Q: The target is a hemerythrin domain-containing protein from Brevundimonas naejangsanensis: MDAVAMLKADHRKVADIFAQFEKARGKDRKQKLAEQACLELKVHTILEEEIFYPACRRVVETDMLNEAYVEHDAAKLMINDIEAGGPDEAFYDAKVKVLSEMIMHHVEEEEKRSEGLFSLARAAGLDMDDLADQMRARKKTAMARLQGHPEIPAETHVFHGEDNAFALAEAPMRRRGGGLEMQEAR

The starting minibinder is: DESNRLMAAFLASVLLKEAAKFEDSPHGKKLKEKLEKFIETAGSSYDEQIKALTEFSEALQEAEEEQ

Modelled complex:
């Protein structure tokens, strides 16, 4: 499976989880689905930001990738807010709906024929099998760290959010935000 | 359109606190102006919202690099 096919498969998986959330009944089921979507998105953004986007930087316009990183960080801020709370919050369902819409727009732009990032990357002749091997290996390590640990936040690179303001300001040893790493040079 | 407004309100509240970290520098005014521009895109196309958000991110990066 090449790199673009792998990323598209992730997009379909997340879309399916959001569709299940819209049909779900009960707070426990909704929470499990939202945490599953957030996990898949955290891992997916790692693969794109560490492997796929750097490979594309040589062959697409800088503005296209800059906007993708902004879109990723906007979604990550929502992911972190959703996971800091829970389904008892008044806006929980609305926040998950907002996240799904942010993601679907981002996905649509990446998969757009001729003009989207995936089409441009294929046309440029990037080694999609080599990228897939790298992403597959990285997905394994990212899943091992993040699965079962919704308290580990998505790491932003453009917007820094309130990781100093919400968790660290009141409880410097809070486990949200990666624990000791949040307390050190960060 | 309701989700669009909720997205804009959520991001504005988070990013306003980020901009406030630079309140005492020349960057603070620029950051607030870019954030106000983003807020004004509520109800506009998603592409316009992302452009405004990207401009805010560029101003934020400048502020962080100069501190």
């Amino acid at each position: 499976m090449d790199a673009v096919a792998m990323l598209k498969a992730d997009h379909r998986k997340v879309a399916d989880i959001f569709a299940q959330f819209e049909k779900a009944r009960g707070k426990d089921r909704k929470q499990k689905l939202a945490e599953q979507a957030c996990l898949e998105l955290k891992v997916h953004t790692i693969l794109e930001e560490e492997i796929f986007y750097p490979a594309c930087r040589r062959v697409v316009e800088t503005d296209m990738l800059n906007e993708a990183y902004v879109e990723h960080d906007a979604a990550k801020l929502m992911i972190n807010d959703i996971e800091a709370g829970g389904p008892d919050e008044a806006f929980y369902d609305a926040k998950v709906k907002v996240l799904s819409e942010m993601i679907m727009h981002h996905v649509e732009e990446e998969e757009k024929r001729s003009e989207g990032l995936f089409s441009l990357a294929r046309a440029a002749g990037l080694d999609m099998d080599d990228l897939a091997d790298q992403m597959r290996a990285r997905k394994k390590t990212a899943m091992a760290r993040l699965q079962g640990h919704p308290e580990i936040p998505a790491e932003t690179h453009v917007f820094h959010g309130e990781d100093n303001a919400f968790a660290l300001a009141e409880a410097p040893m809070r486990r949200r935000g990666g624990g000791l790493e949040m307390q050190e040079a960060r | 359109d309701e989700s669009n407004r909720l997205m804009a309100a959520f991001l504005a509240s988070v990013l306003l606190k980020e901009a406030a970290k630079f309140e005492d520098s020349p960057h603070g005014k620029k950051l607030k102006e870019k954030l106000e521009k983003f807020i004004e895109t509520a109800g506009s196309s998603y592409d316009e919202q992302i452009k405004a958000l990207t401009e805010f991110s560029e101003a934020l990066q400048e502020a962080e690099e100069e501190q």

A: All structures and outcomes here are computed predictions, untested by experiment.

Q: What does Y46S do? In the binder's third helix, Y46 rests against target H105.

A: It is predicted to impair binding severely, leaving no reliable docking. Serine is probably too short to replace the ring's contact with the histidine.

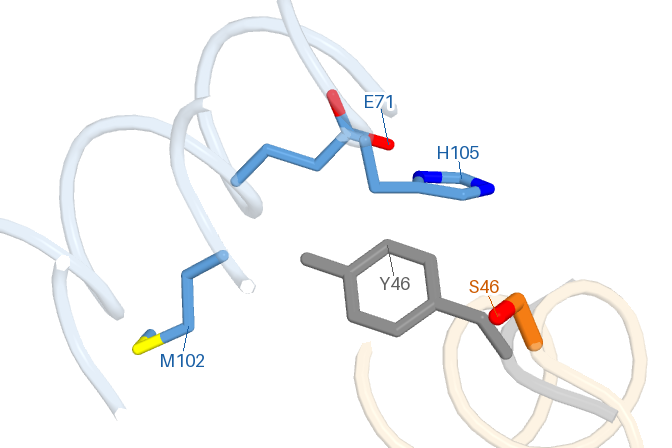
Y46S near target E71, M102 and H105, with the old side chain gray, the new one orange and target residues blue. Throughout, dashed lines are the polar contacts of just the one model drawn; the text follows the consensus of the predictions, so the two can differ.

Q: What about F10Y with S57A? F10, in the first helix, touches target L77, M78 and D81; S57, in the third, touches target F159.

A: Predicted binding is essentially unchanged, so the incumbent stays. Both positions keep their partners, and Y10 adds a hydrogen bond to the target's L77 backbone. The two mutations could be individually neutral or could offset each other.

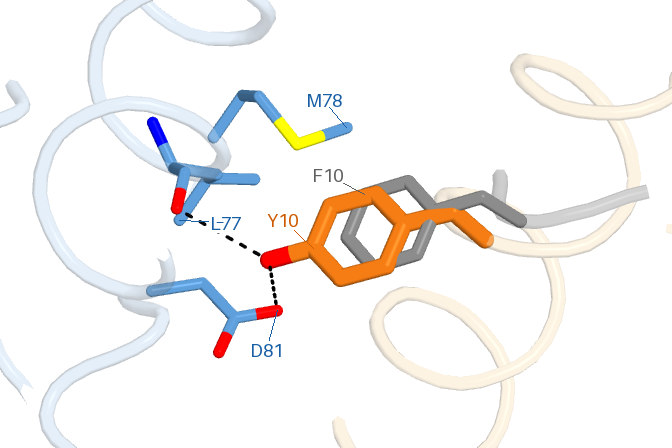
F10Y beside target L77, M78 and D81.

Q: And E64Q? This third-helix glutamate lies against target H160 and hydrogen bonds to it.

A: Predicted affinity falls sharply, and the binder's placement becomes uncertain. Glutamine can still form hydrogen bonds, which suggests that the negative charge matters.

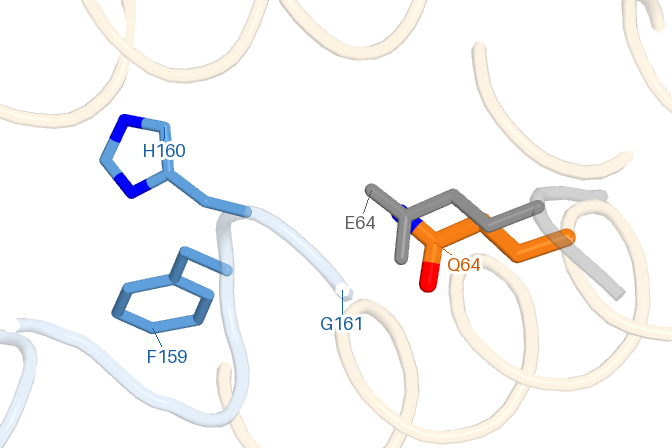
E64Q beside target F159, H160 and G161.

Q: L6, in the first helix, contacts target A94 and V98. How does L6N fare?

A: This candidate ranks lower. N6 still meets V98 but loses A94, and a polar amide probably suits that nonpolar patch less well than leucine.

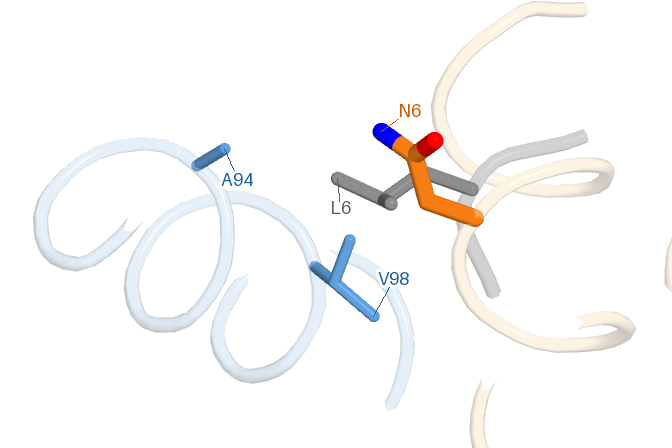
L6N with target A94 and V98.

Q: What happens with L53M, where the third-helix leucine sits against target V70 and F159?

A: Predicted binding is greatly reduced, with no dependable arrangement of the complex. Methionine is also hydrophobic, so leucine's branched shape may be what fits here.

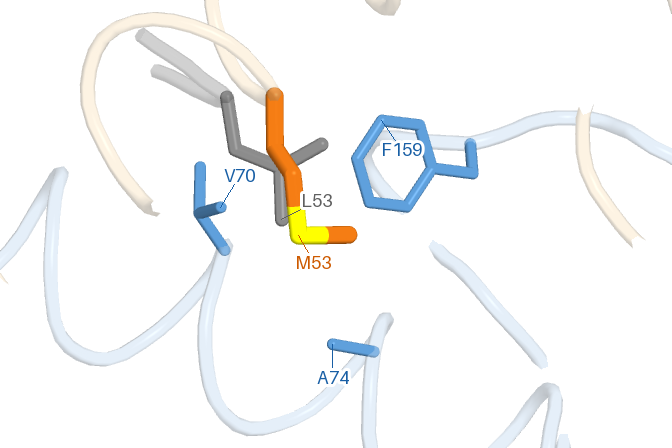
L53M among target V70, A74 and F159.

Q: L15 reaches target F159 from the first helix. What does L15T do?

A: It ranks far lower, and its contacts cannot be assigned with confidence. The smaller, more polar threonine likely covers the phenylalanine poorly.

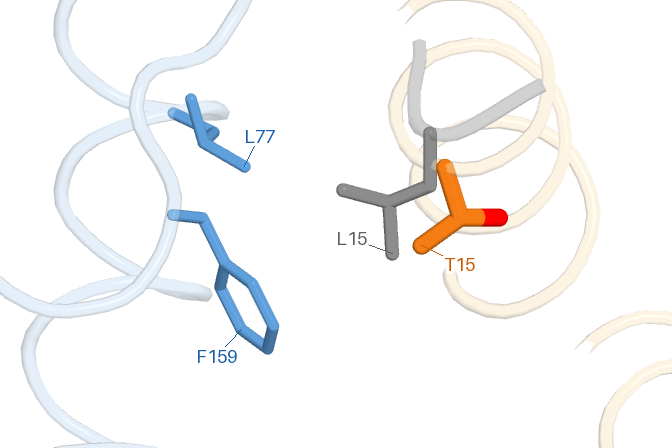
L15T near target L77 and F159.

Q: How about E64K, at the glutamate that hydrogen bonds to target H160?

A: The charge reversal is predicted to diminish binding greatly, and no clear docking emerges. Together with E64Q, it points to a preference for an acidic side chain here.

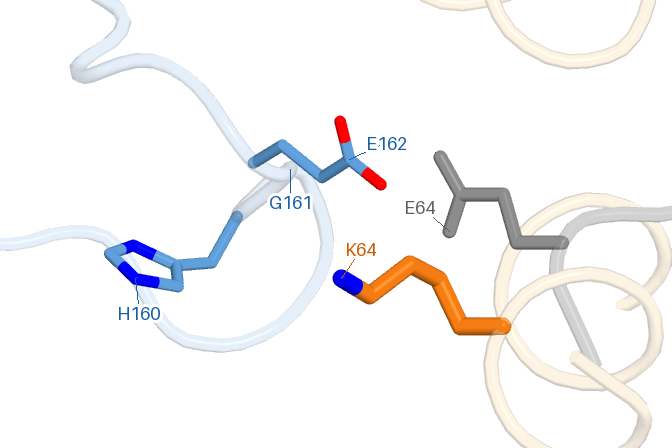
E64K beside target H160, G161 and E162.

Q: And F10Y alone, at the ring touching target L77, M78 and D81?

A: Predicted affinity falls steeply, without a trustworthy placement. The added hydroxyl appears costly on its own, so S57A may have compensated earlier, though the contacts do not show how.

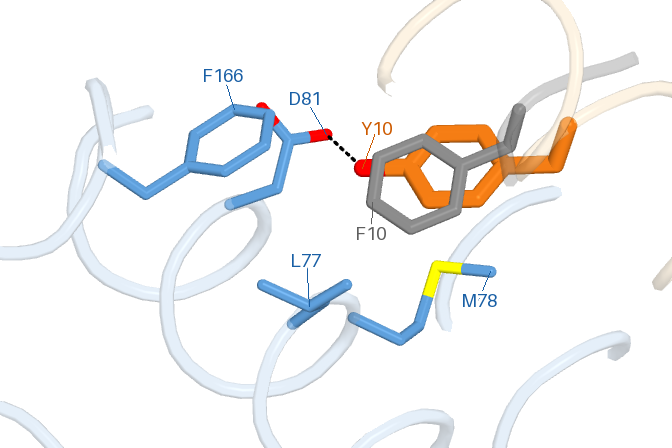
F10Y with target L77, M78, D81 and F166.

Q: What about Y46W with S57H? In the starting design, still the incumbent, these positions touch target H105 and F159 respectively.

A: The pair is predicted to improve binding and becomes the incumbent. W46 spans target E101, M102 and H105, while H57 meets target V70, V158 and F159 and hydrogen bonds to D73. Binder S3, M7 and L60 gain contact with target E101, M78 and V158 respectively; binder L6 and V14 loosen from target A94 and L77. The larger rings probably fill more of the interface, but neither can be credited alone.

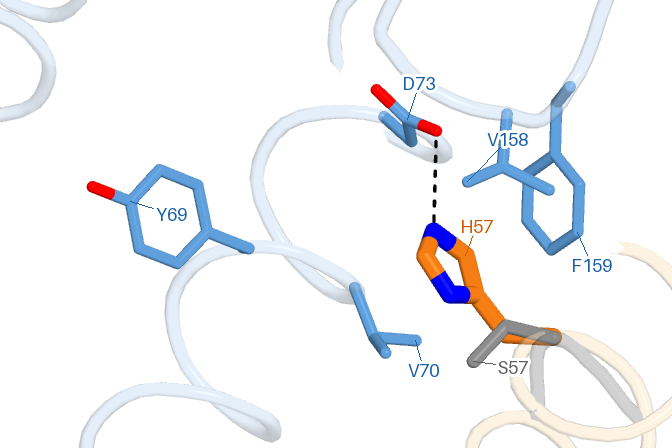
S57H among target V70, D73, V158 and F159.

Q: On that incumbent, K17 in the first helix only grazes target D163. What does K17L do?

A: Predicted binding is much reduced, and the docking is unreliable. Leucine may forfeit an attraction to the acidic loop, though so faint a contact explains little.

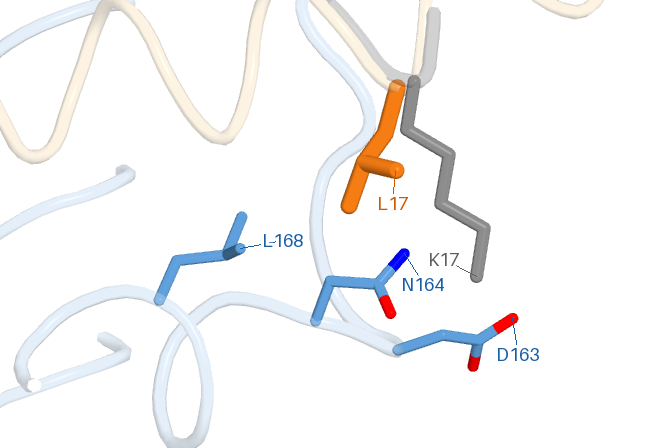
K17L near target D163, N164 and L168.

Q: And L53Y with E64F? L53 contacts target V70 and F159, while E64 now just brushes target V158 and H160.

A: This candidate ranks far lower, with no convincing bound arrangement. Tyrosine may crowd a snug site, and phenylalanine removes the acidic charge; either could be responsible.

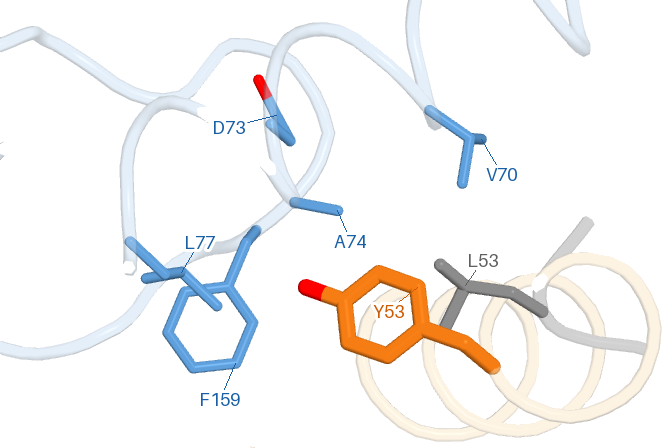
L53Y among target V70, D73, A74, L77 and F159.

Q: D1, at the binder's nonhelical tip, sits near target E101, another negative charge. How does D1R fare?

A: It is predicted to impair binding heavily, and the complex becomes uncertain. Charge pairing would suggest the opposite, so the contacts do not explain this. Aspartate may help stabilize the start of the first helix.

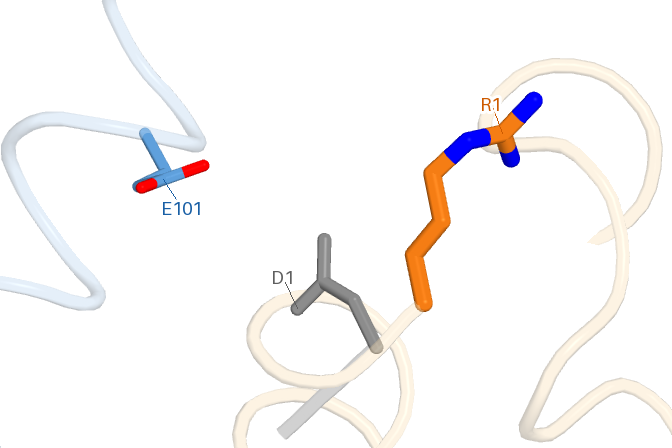
D1R beside target E101.

Q: What about V14K with E58S? First-helix V14 lightly touches target L77 and G161, and third-helix E58 skims target N66.

A: Predicted affinity falls a long way, with no reliable placement. A long, charged lysine may suit the area near L77 poorly, and serine may weaken its helix, but the effects cannot be separated.

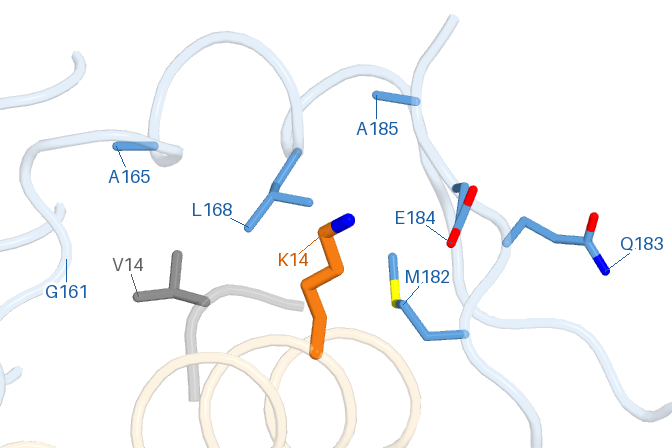
V14K near target G161, A165, L168 and M182.

Q: And V14Y, at that same lightly engaged valine, with Q61Y, where the third helix meets target V158?

A: The pair ranks far lower, and its interface is unresolved. One or both tyrosines may be too bulky beside the target's loop.

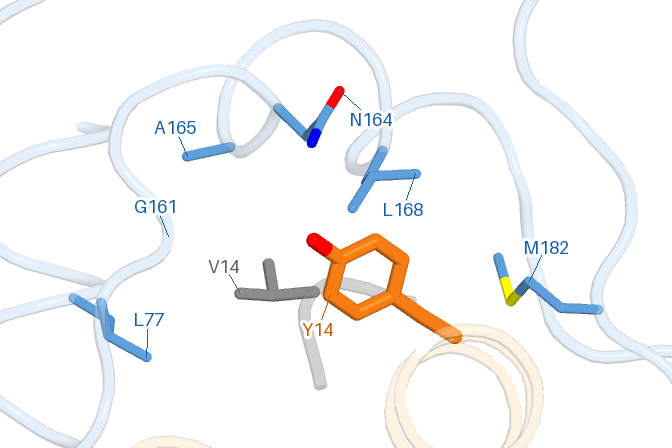
V14Y near target L77, G161, A165 and L168.

Q: W46 lies across target E101, M102 and H105. What does W46I do?

A: Predicted binding is sharply reduced, leaving no dependable docking. Taken with Y46S, this suggests that the site needs a broad aromatic ring, and that hydrophobicity alone is insufficient.

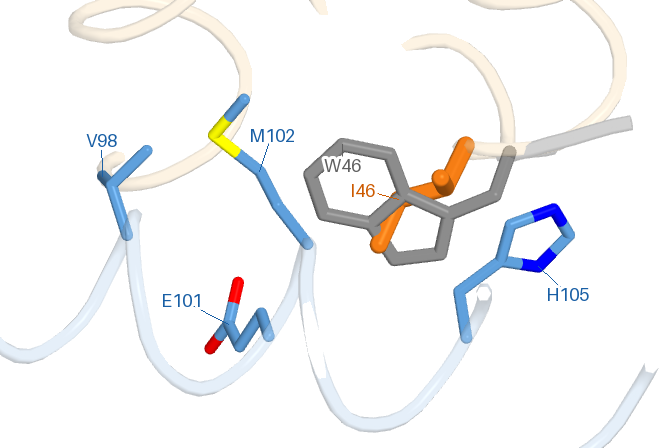
W46I with target V98, E101, M102 and H105.

Q: How about L6W with S13F, both in the first helix? L6 touches target V98, while S13 has no consistent partner.

A: Together they are predicted to diminish binding severely, and the binder cannot be confidently placed. Tryptophan may overfill the space by V98, although the added phenylalanine could also be at fault.

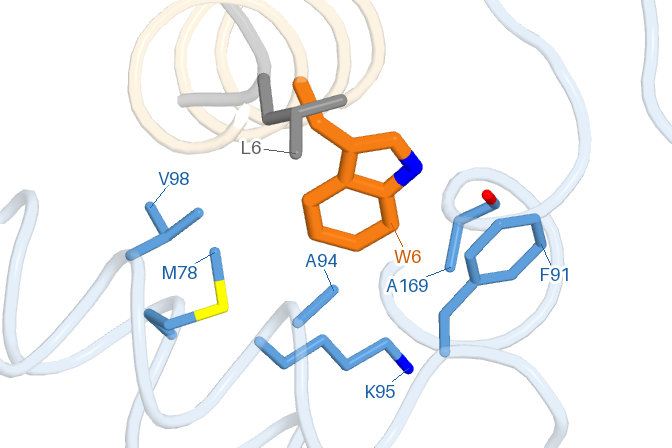
L6W near target F91, A94, K95 and V98.

Q: And K21R? This first-helix lysine makes no lasting contact with the target.

A: It is predicted to boost binding and is kept. R21 has no stable partner either. Binder E18 loses its packing against target H160 and its hydrogen bond to the G161 backbone, and binder H57 loses its bond to target D73. The contacts do not account for the gain.

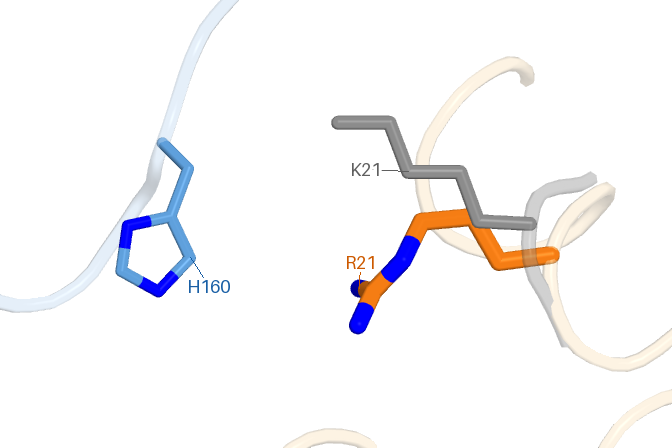
K21R with target H160.

Q: Which design is best overall?

A: The one carrying Y46W, S57H and K21R ranks far higher than the start, with moderate confidence in its predicted interface: DESNRLMAAFLASVLLKEAARFEDSPHGKKLKEKLEKFIETAGSSWDEQIKALTEFHEALQEAEEEQ

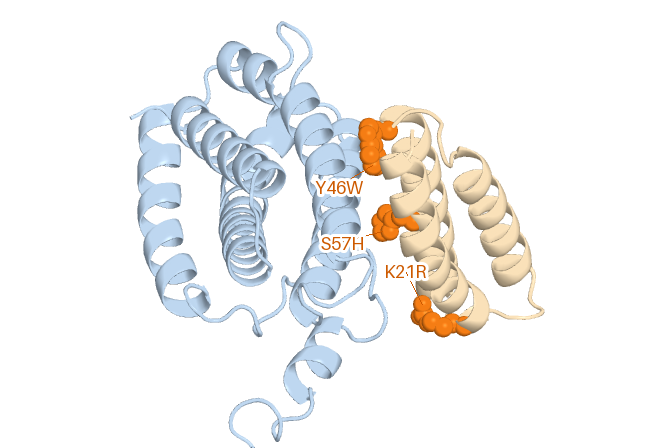
The final complex, with the target pale blue, the binder pale orange and the side chains changed by Y46W, S57H and K21R as orange spheres.

Q: What does this target want from a binder?

A: The predictions favor a largely hydrophobic cradle around the target's loop residue F159, formed by binder L15, L53, F56, H57 and L60. Along the target's helices, they favor nonpolar side chains at binder L6, M7, F10 and L11, and a large aromatic at position 46 against target M102 and H105, best as W46 paired with H57. Binder S3, E18 and D47 supply hydrogen bonds to target E101, the H160 backbone and H105 respectively.

They also favor arginine at binder position 21 and keeping D1, K17 and E64, although the final contacts say little about why. They disfavor polar replacements for L6 or L15, F10Y alone, reshaping L53, removing the ring at 46, and the paired mutations that add bulk at 6 and 13 or at 14.